# Shaping a nanobody against a Vibrio DUF1330 protein

The target was a DUF1330 domain-containing protein from Vibrio aestuarianus, possibly a single domain of it.

Target sequence: MYEFLVGLEVSNDEVYSDYRSAMKPILKSFGGSFGFDFVVSEVLLSEVDDPINRVFTIRFPSQTAAEAFFSDSEYLKIKAQYFDASVSHTTIISSYEKAT

The binder was a 126-residue nanobody, numbered here sequentially rather than by an antibody scheme.

Starting sequence: EVQLVESGGGLVQPGGSLRLSCAASGRTLSRYDTAWFRQAPGQEREFVAGISRTGGQTLYADSVRGRFTNSRDNSKNTLYLQMNSLRAEDTAVYYCAASSITIIGVEFLAFFFDYWGQGTLVTVSS

The two are predicted to dock like this:
Amino acid sequence: MYEFLVGLEVSNDEVYSDYRSAMKPILKSFGGSFGFDFVVSEVLLSEVDDPINRVFTIRFPSQTAAEAFFSDSEYLKIKAQYFDASVSHTTIISSYEKAT
Amino acid sequence: EVQLVESGGGLVQPGGSLRLSCAASGRTLSRYDTAWFRQAPGQEREFVAGISRTGGQTLYADSVRGRFTNSRDNSKNTLYLQMNSLRAEDTAVYYCAASSITIIGVEFLAFFFDYWGQGTLVTVSS
């Protein structure tokens, strides 16, 4: 399993919710899933100046599967329609091989 | 928004050195996490070296560690890759890349990067 720990600056909760609903079927088709998913009430310490108000883990069977999903043409349409309109910044906090 | 142009590729003998440059325009490189990738014929792009937007974090693929040195000169808006002790397996098209997202940690994956140069060919042959 290959996993990403992601922080977002979500600027529009309703549009971001639409993004999640639209992308989940595609994510599943690449063998991907979410793990943890948190709304952040306050950042007490950060290595970066970029704001983070949402934190989640997303995982794939492999790094190749992750690359395939994020490059998928249907996913990219959904990203352009919803994610880009609702997320002002993305921070990849960590990525790693996860034992199954 | 940012435009990237690589230069400095060419033919070099094994054990030789080259210095690649990546000139940026349109936006300052200090806004981006940046990296060098390479692609040999028939292979996927592979990470070579990365540098964080602040310059405080530098990363190297195991295959180049100790032989390659990346750096950034913000006053010239330019990335450099100093390649020493070149080997035949270093033959590839080398790409400069920039990402609008913030990447922490050791994994600079190609799909994190939004902006790419056209590439410069490095050939290591006797």

The site combined a target strand around Thr90 to Ile93, nearby Val48 and Asp50, and a patch where Phe4 met helical residues including Glu67 and Phe70. The nanobody's CDR3 loop made most of the contacts and held every binder position below from 100 to 112.

Nothing was measured experimentally: all structures and binding effects are computational predictions. Each candidate was built on the best design so far, called the working design, and compared with it.

## Candidate 1

This candidate had leucine in place of Ile104, which packed against the target's Val48, Thr91 and Ile93, and threonine in place of Glu107, which hydrogen-bonded to the target's Tyr2.

Predicted affinity rose above the starting design's, and both substitutions were kept. Leu104 retained the packing and a backbone hydrogen bond to the target's Ile92, while Thr107 only grazed the surface. These contacts did not explain the gain.

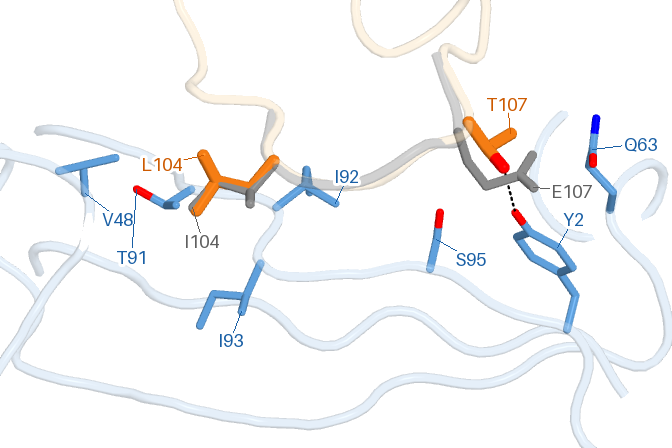
Leucine at 104 and threonine at 107 near the target's Tyr2, Val48 and Ile93, with old side chains gray, new ones orange and target residues blue. In every panel, a dashed line is a polar contact in that particular model; the discussion ignores those that don't recur across predictions.

## Candidate 2

Threonine went in place of Gly105, which skimmed the target's strand, and proline in place of Ala110, which had no steady contact.

The pair gave a better predicted binder and was carried forward. Thr105 rested on the target's Ser94, and Pro110 on its Glu67. Both may also have stiffened the loop.

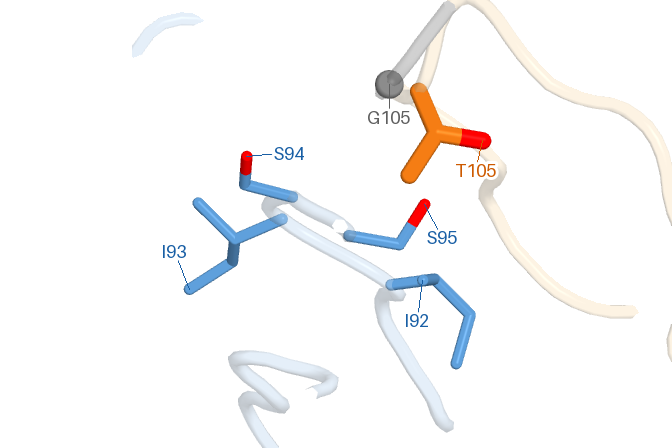
Threonine in place of Gly105, beside target residues Ile92 to Ser95.

## Candidate 3

Glycine stood in place of Thr105, which met the target's Ser94, and glutamate in place of the lightly touching Thr107. Valine stood in place of Phe111, which contacted the target's Phe4, Ala66, Glu67 and Phe70.

The set was predicted to be strongly unfavorable. Of those four partners Val111 kept only Phe70, and its backbone hydrogen bond to Glu67 disappeared. Packing at 105 and 110 also faded, so the cost may have been shared.

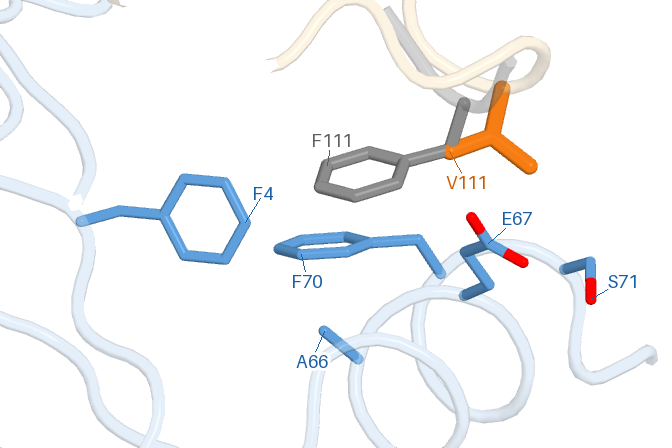
Valine in place of Phe111, near the target's Phe4, Glu67 and Phe70.

## Candidate 4

Tyrosine went in place of Ile101, which lay on the target's Thr90 and Ile92. Along with it came glutamine in place of Thr105, serine in place of Thr107 and tryptophan in place of Phe111, whose contacts were as before.

This variant was modelled as binding far more loosely. Tyr101 kept both partners, but Gln105 hardly reached the strand. Trp111 packed broadly yet lost the backbone bond to the target's Glu67, suggesting that bulk alone was insufficient.

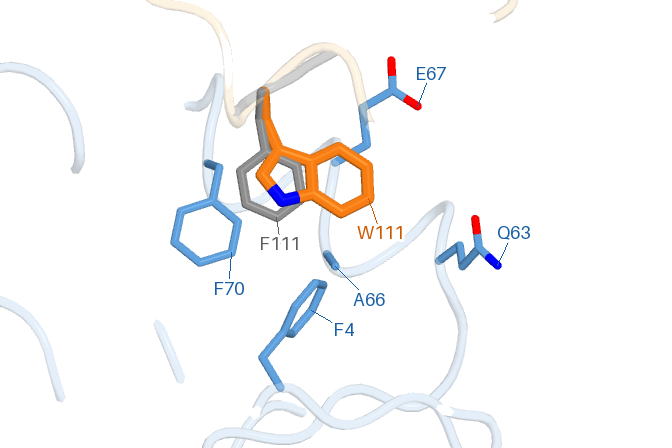
Tryptophan in place of Phe111, near the target's Phe4, Gln63 and Phe70.

## Candidate 5

Threonine stood in place of CDR1's Arg31, which had no steady contact, and lysine in place of CDR2's Arg53, salt-bridged to the target's Asp50. Threonine also went in place of Ser100, which brushed the target's His89, and alanine in place of the well-packed Phe111.

The prediction amounted to little change, and the working design stayed. Lys53 preserved the bridge, while Thr105 and Thr107 gained hydrogen bonds. Unlike valine and tryptophan, Ala111 kept the backbone bond to the target's Glu67, so loop placement perhaps mattered more than the ring.

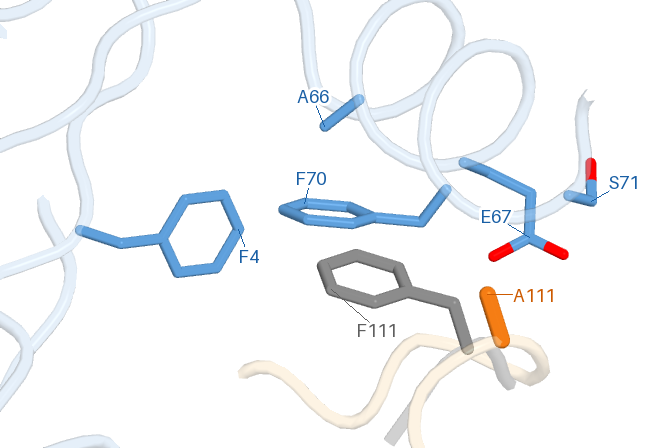
Alanine in place of Phe111, near the target's Glu67 and Phe70.

## Candidate 6

Along the target's strand came threonine in place of Ser100, proline in place of Ile101 and phenylalanine in place of Leu104. Aspartate went in place of Pro110, which rested on the target's Glu67.

Predicted affinity sank far below the working design's, and no reliable pose emerged. Proline could have distorted the paired backbone, phenylalanine crowded its site, or aspartate repelled Glu67.

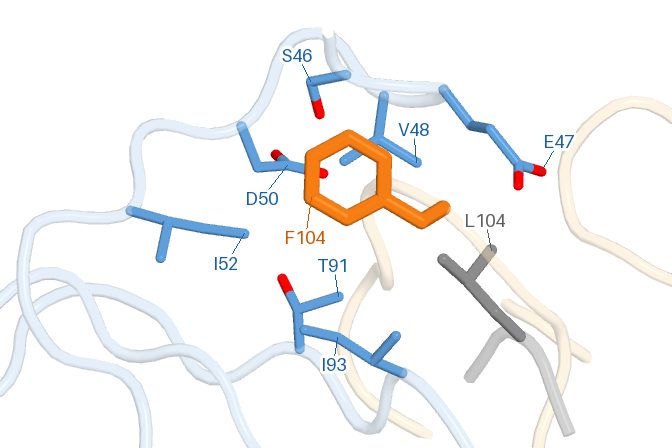
Phenylalanine in place of Leu104, laid onto the earlier design's pose near the target's Val48, Thr91 and Ile93.

## Candidate 7

Alanine went in place of Ser100, at the rim by the target's His89, and glycine in place of Leu104, nestled among its Val48, Thr91 and Ile93.

The result was a much worse predicted binder. Gly104 kept its backbone bond but lost all packing, and the binder's Arg53 lost its salt bridge. The emptied hydrophobic site was the likeliest cause.

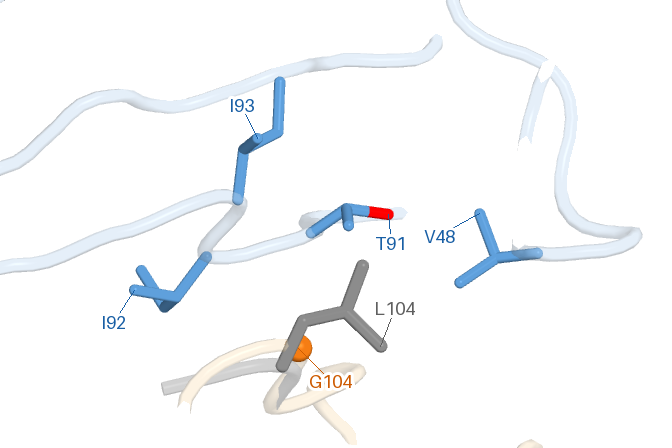
Glycine in place of Leu104, facing the target's Val48, Thr91 and Ile93.

## Candidate 8

This candidate had phenylalanine in place of Leu109 and valine in place of Phe112. Both old residues touched the target's Phe4, and Phe112 also its Ile92. Aspartate went in place of Pro110, beside the target's Glu67.

The combination was unfavorable for predicted binding. Phe109 spread over more surface, but Val112 lost Phe4 and Asp110 made no steady contact. Those losses probably outweighed the added packing.

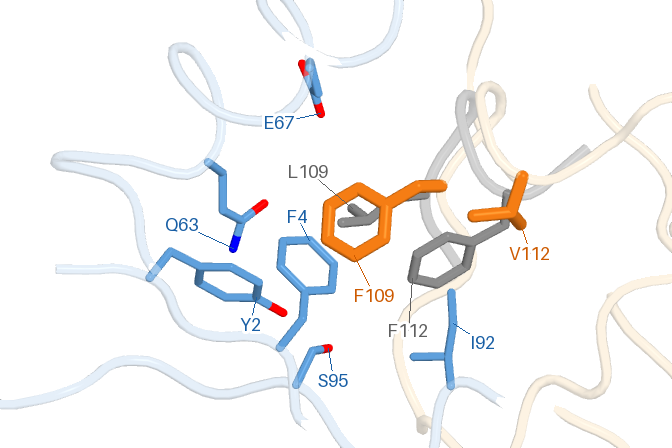
Phenylalanine at 109 and valine at 112, around the target's Phe4, Gln63 and Ile92.

## Candidate 9

Asparagine stood in place of Ile101 and valine in place of Leu104, two residues packed along the target's strand.

Modelled binding was much looser. Asn101 lost the target's Ile92, and Val104 lost its Val48 and Thr91. A polar residue and a shorter one apparently covered this greasy surface poorly.

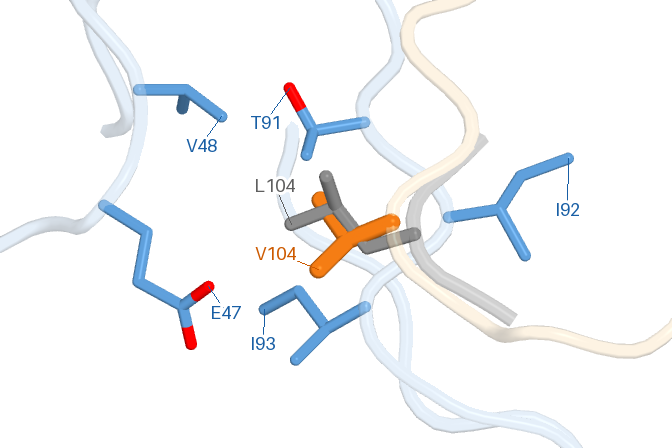
Valine in place of Leu104, near the target's Val48, Thr91 and Ile93.

## Candidate 10

Leucine went in place of Ile103, which grazed the target's Ile92. Glutamate went in place of Thr107, near the target's Tyr2, and valine in place of Phe111, on its helix.

Together they counted as a predicted loss. Leu103 packed against Ile92, but Val111 again lacked the backbone bond to the target's Glu67, and the binder's Arg53 lost its bridge. As in candidate 3, the effects of Glu107 and Val111 could not be separated.

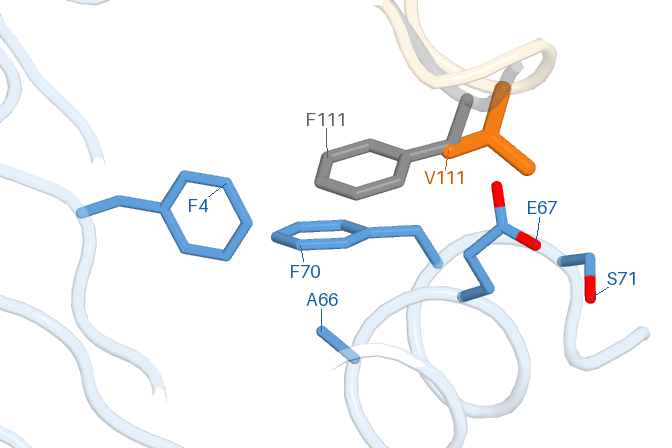
Valine in place of Phe111, near the target's Phe70 and Ser71.

## Candidate 11

On the target's strand, valine stood in place of Ile103 and histidine in place of Leu104. On its Phe4 patch, isoleucine stood in place of Leu109 and tyrosine in place of Phe111.

Computed affinity fell far below the working design's, with no trustworthy pose to inspect. Polar histidine in a hydrophobic site was one plausible cause.

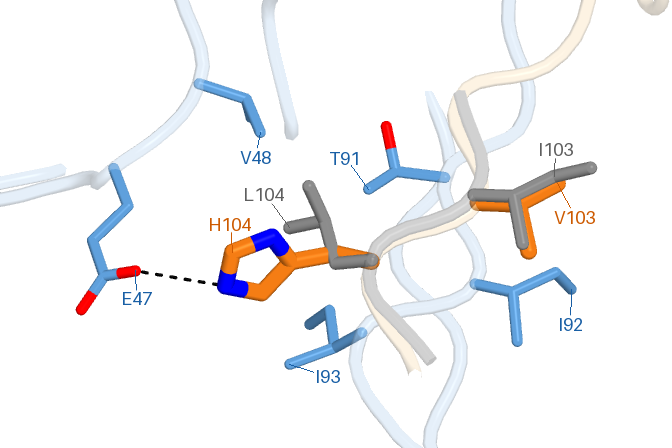
Histidine at 104 and valine at 103, near the target's Val48, Ile92 and Ile93.

## Candidate 12

Tyrosine went in place of Ile101 and leucine in place of Ile103, both next to the target's Ile92. Alanine went in place of Phe111 and tryptophan in place of Phe112, both touching the target's Phe4.

This gave a better predicted binder, which became the working design. Tyr101 held the target's Thr90 and Ile92, Leu103 settled on Ile92, and Trp112 added the target's Phe70. The larger ring may have used room freed by Ala111, which kept its backbone bond. The gain came despite losing the binder's Arg53 salt bridge.

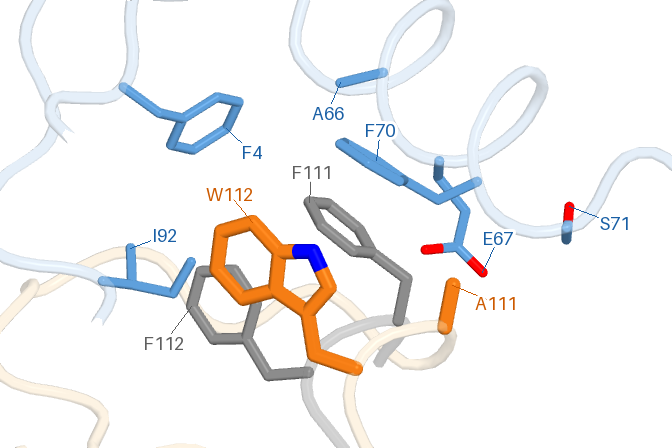
Alanine at 111 and tryptophan at 112, near the target's Phe4, Phe70 and Ile92.

## Candidate 13

Arginine stood in place of Pro110, which touched the target's Glu67, and phenylalanine in place of Trp112, which spanned its Phe4, Phe70 and Ile92.

The pair was predicted to be unfavorable, although Arg110 formed a salt bridge with Glu67. Phe112 kept all three partners, but the binder's Leu109 lost Phe70. The smaller ring may have filled the patch less well.

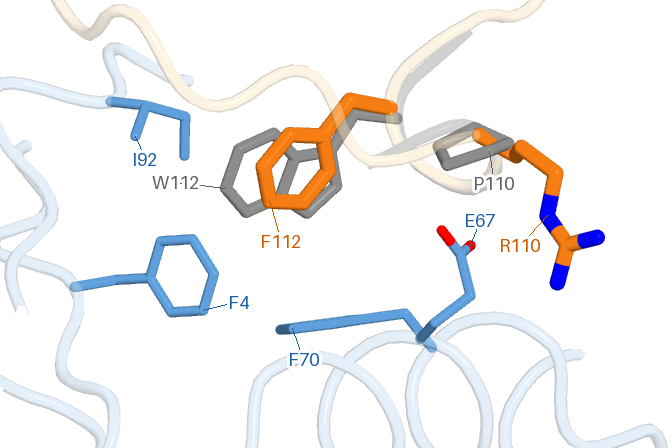
Arginine at 110 and phenylalanine at 112, near the target's Phe4, Glu67 and Phe70.

## Candidate 14

Alanine went in place of Ser100, which brushed the target's His89, and histidine in place of Tyr101, which covered its Thr90 and Ile92.

The variant was expected to bind more loosely. Ala100 behaved like serine, whereas His101 lost Ile92, pointing to reduced hydrophobic cover as the likely cost.

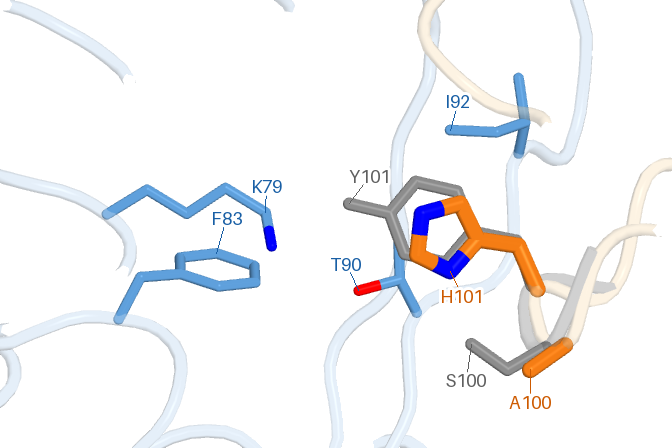
Alanine at 100 and histidine at 101, near the target's Thr90 and Ile92.

## Candidate 15

Arginine went in place of CDR2's Gln57, which had no steady contact. Phenylalanine went in place of Leu109, now touching the target's Phe4, Ala66 and Phe70, and arginine in place of Pro110, on its Glu67.

The prediction was a gain, and all three were adopted. Phe109 added the target's Gln63 and Glu67, while Arg110 only skimmed the helix and Arg57 made no steady contact. Broader packing was a plausible reason, though the added positive charge might also have suited this acidic target.

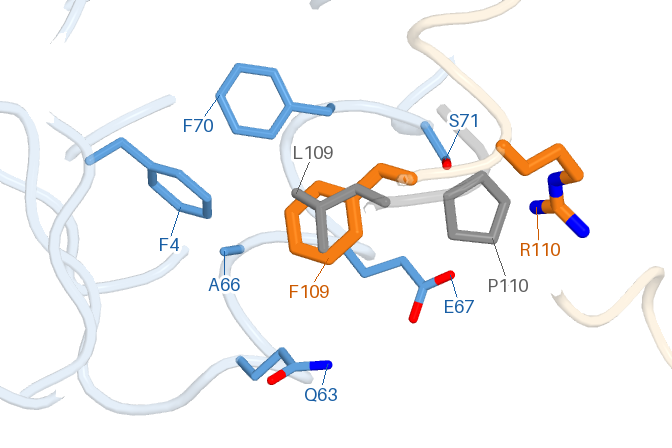
Phenylalanine at 109 and arginine at 110, near the target's Phe4, Gln63 and Glu67.

## Candidate 16

Glutamine stood in place of Tyr101 and methionine in place of Leu104, both packed on the target's strand. Serine stood in place of Thr102, which hydrogen-bonded to the target's Asp50 and His89 and paired its backbone with Thr90 and Ile92.

Predicted affinity dropped far below the working design's. Ser102 preserved those bonds, but Gln101 lost Ile92 and Met104 traded the target's Val48 for Glu47. Hydrogen bonds apparently could not make up for poorer hydrophobic fit.

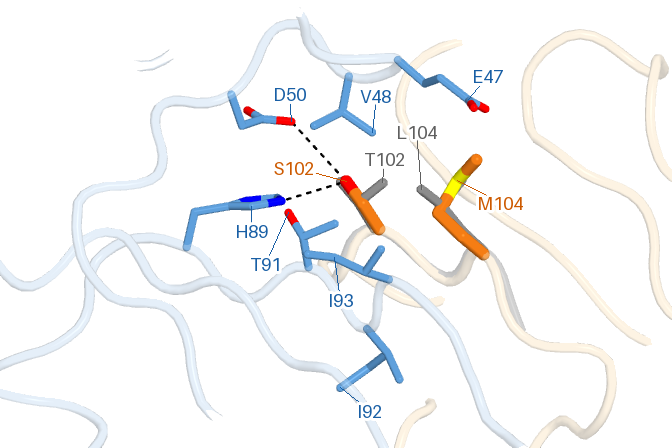
Serine at 102 and methionine at 104, near the target's Val48, Asp50 and His89.

## Candidate 17

Glutamine went in place of Ser100 and leucine in place of Tyr101, along the target's strand. Glycine went in place of Phe109 and tyrosine in place of Trp112, both on its Phe4 and Phe70.

The outcome was a far worse predicted binder with no dependable pose. Removing the ring at 109 while shrinking that at 112 may have undone the aromatic cluster.

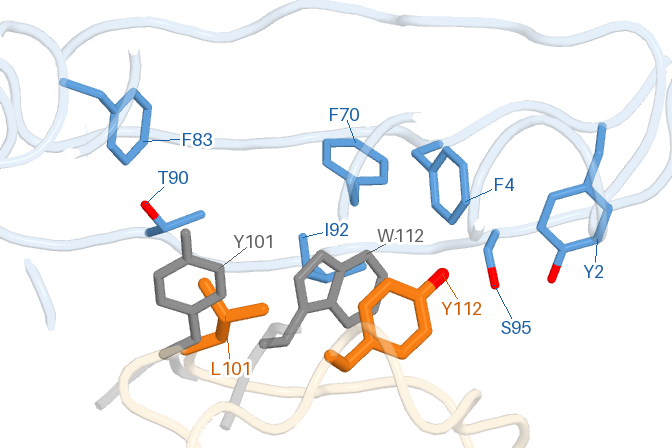
Leucine at 101 and tyrosine at 112, with the target's Phe4, Phe70, Thr90 and Ile92.

## Candidate 18

Four neighbors facing the target's His89 to Ile92 changed: phenylalanine in place of Ser100, serine in place of Tyr101, aspartate in place of Thr102 and isoleucine in place of Leu103.

The set was computed to be unfavorable. Backbone pairing survived, but Asp102 sat near the like charge of the target's Asp50. Ser101 lost the target's Ile92 and Ile103 only grazed it, so repulsion and thinner packing probably both contributed.

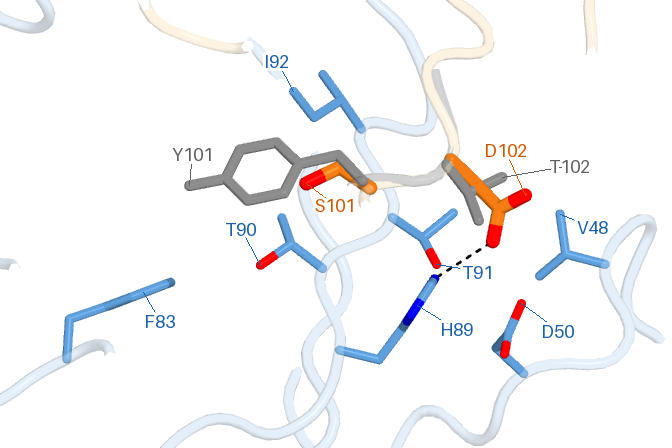
Serine at 101 and aspartate at 102, near the target's Asp50, His89 and Ile92.

## Candidate 19

Tryptophan stood in place of Tyr101, on the target's Thr90 and Ile92, and serine in place of Phe109, which stretched from its Phe4 across the helix.

Predicted binding was far looser. Trp101 additionally reached the target's Lys79 and Phe83, but Ser109 exchanged all its packing for a hydrogen bond to the target's Glu67. That exchange was the likelier culprit, though neither substitution was tested alone.

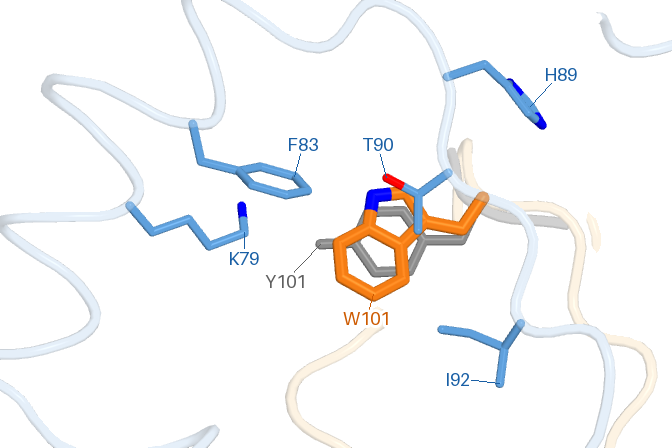
Tryptophan in place of Tyr101, near the target's Lys79, Phe83 and Ile92.

## What the predictions favored

Candidate 15 was the overall best, with a confidently modelled interface and far better predicted binding than the start. It accumulated the substitutions of candidates 1, 2, 12 and 15.

Final sequence: EVQLVESGGGLVQPGGSLRLSCAASGRTLSRYDTAWFRQAPGQEREFVAGISRTGGRTLYADSVRGRFTNSRDNSKNTLYLQMNSLRAEDTAVYYCAASSYTLLTVTFFRAWFDYWGQGTLVTVSS

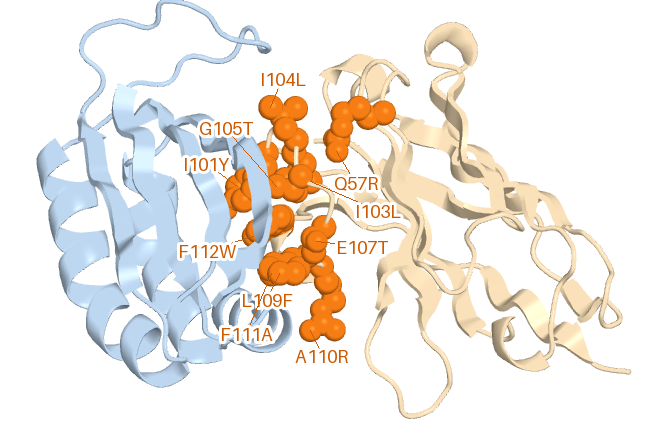
The final complex, with the target pale blue, the binder pale orange and side chains differing from the start as orange spheres.

Because substitutions always came in groups, preferences at single positions remained inferences. Along the target's strand, the predictions favored backbone pairing through binder positions 102 and 104, with threonine at 102 bonding to the target's Asp50 and His89. They favored tyrosine or isoleucine at 101 and leucine at 103 over the target's Ile92, leucine at 104 against its Val48 and Ile93, and threonines at 105 and 107.

On the target's Phe4 and Phe70, they favored large aromatic side chains, phenylalanine at 109 and tryptophan at 112, with a small alanine at 111. Salt bridges were neither required nor sufficient for a predicted gain.

The choices to avoid were those that accompanied predicted losses: small or strongly polar residues at 101 and 109, departures from leucine or isoleucine at 104, a smaller side chain at 112, valine or bulkier rings at 111, and acidic residues beside the target's Asp50 or Glu67.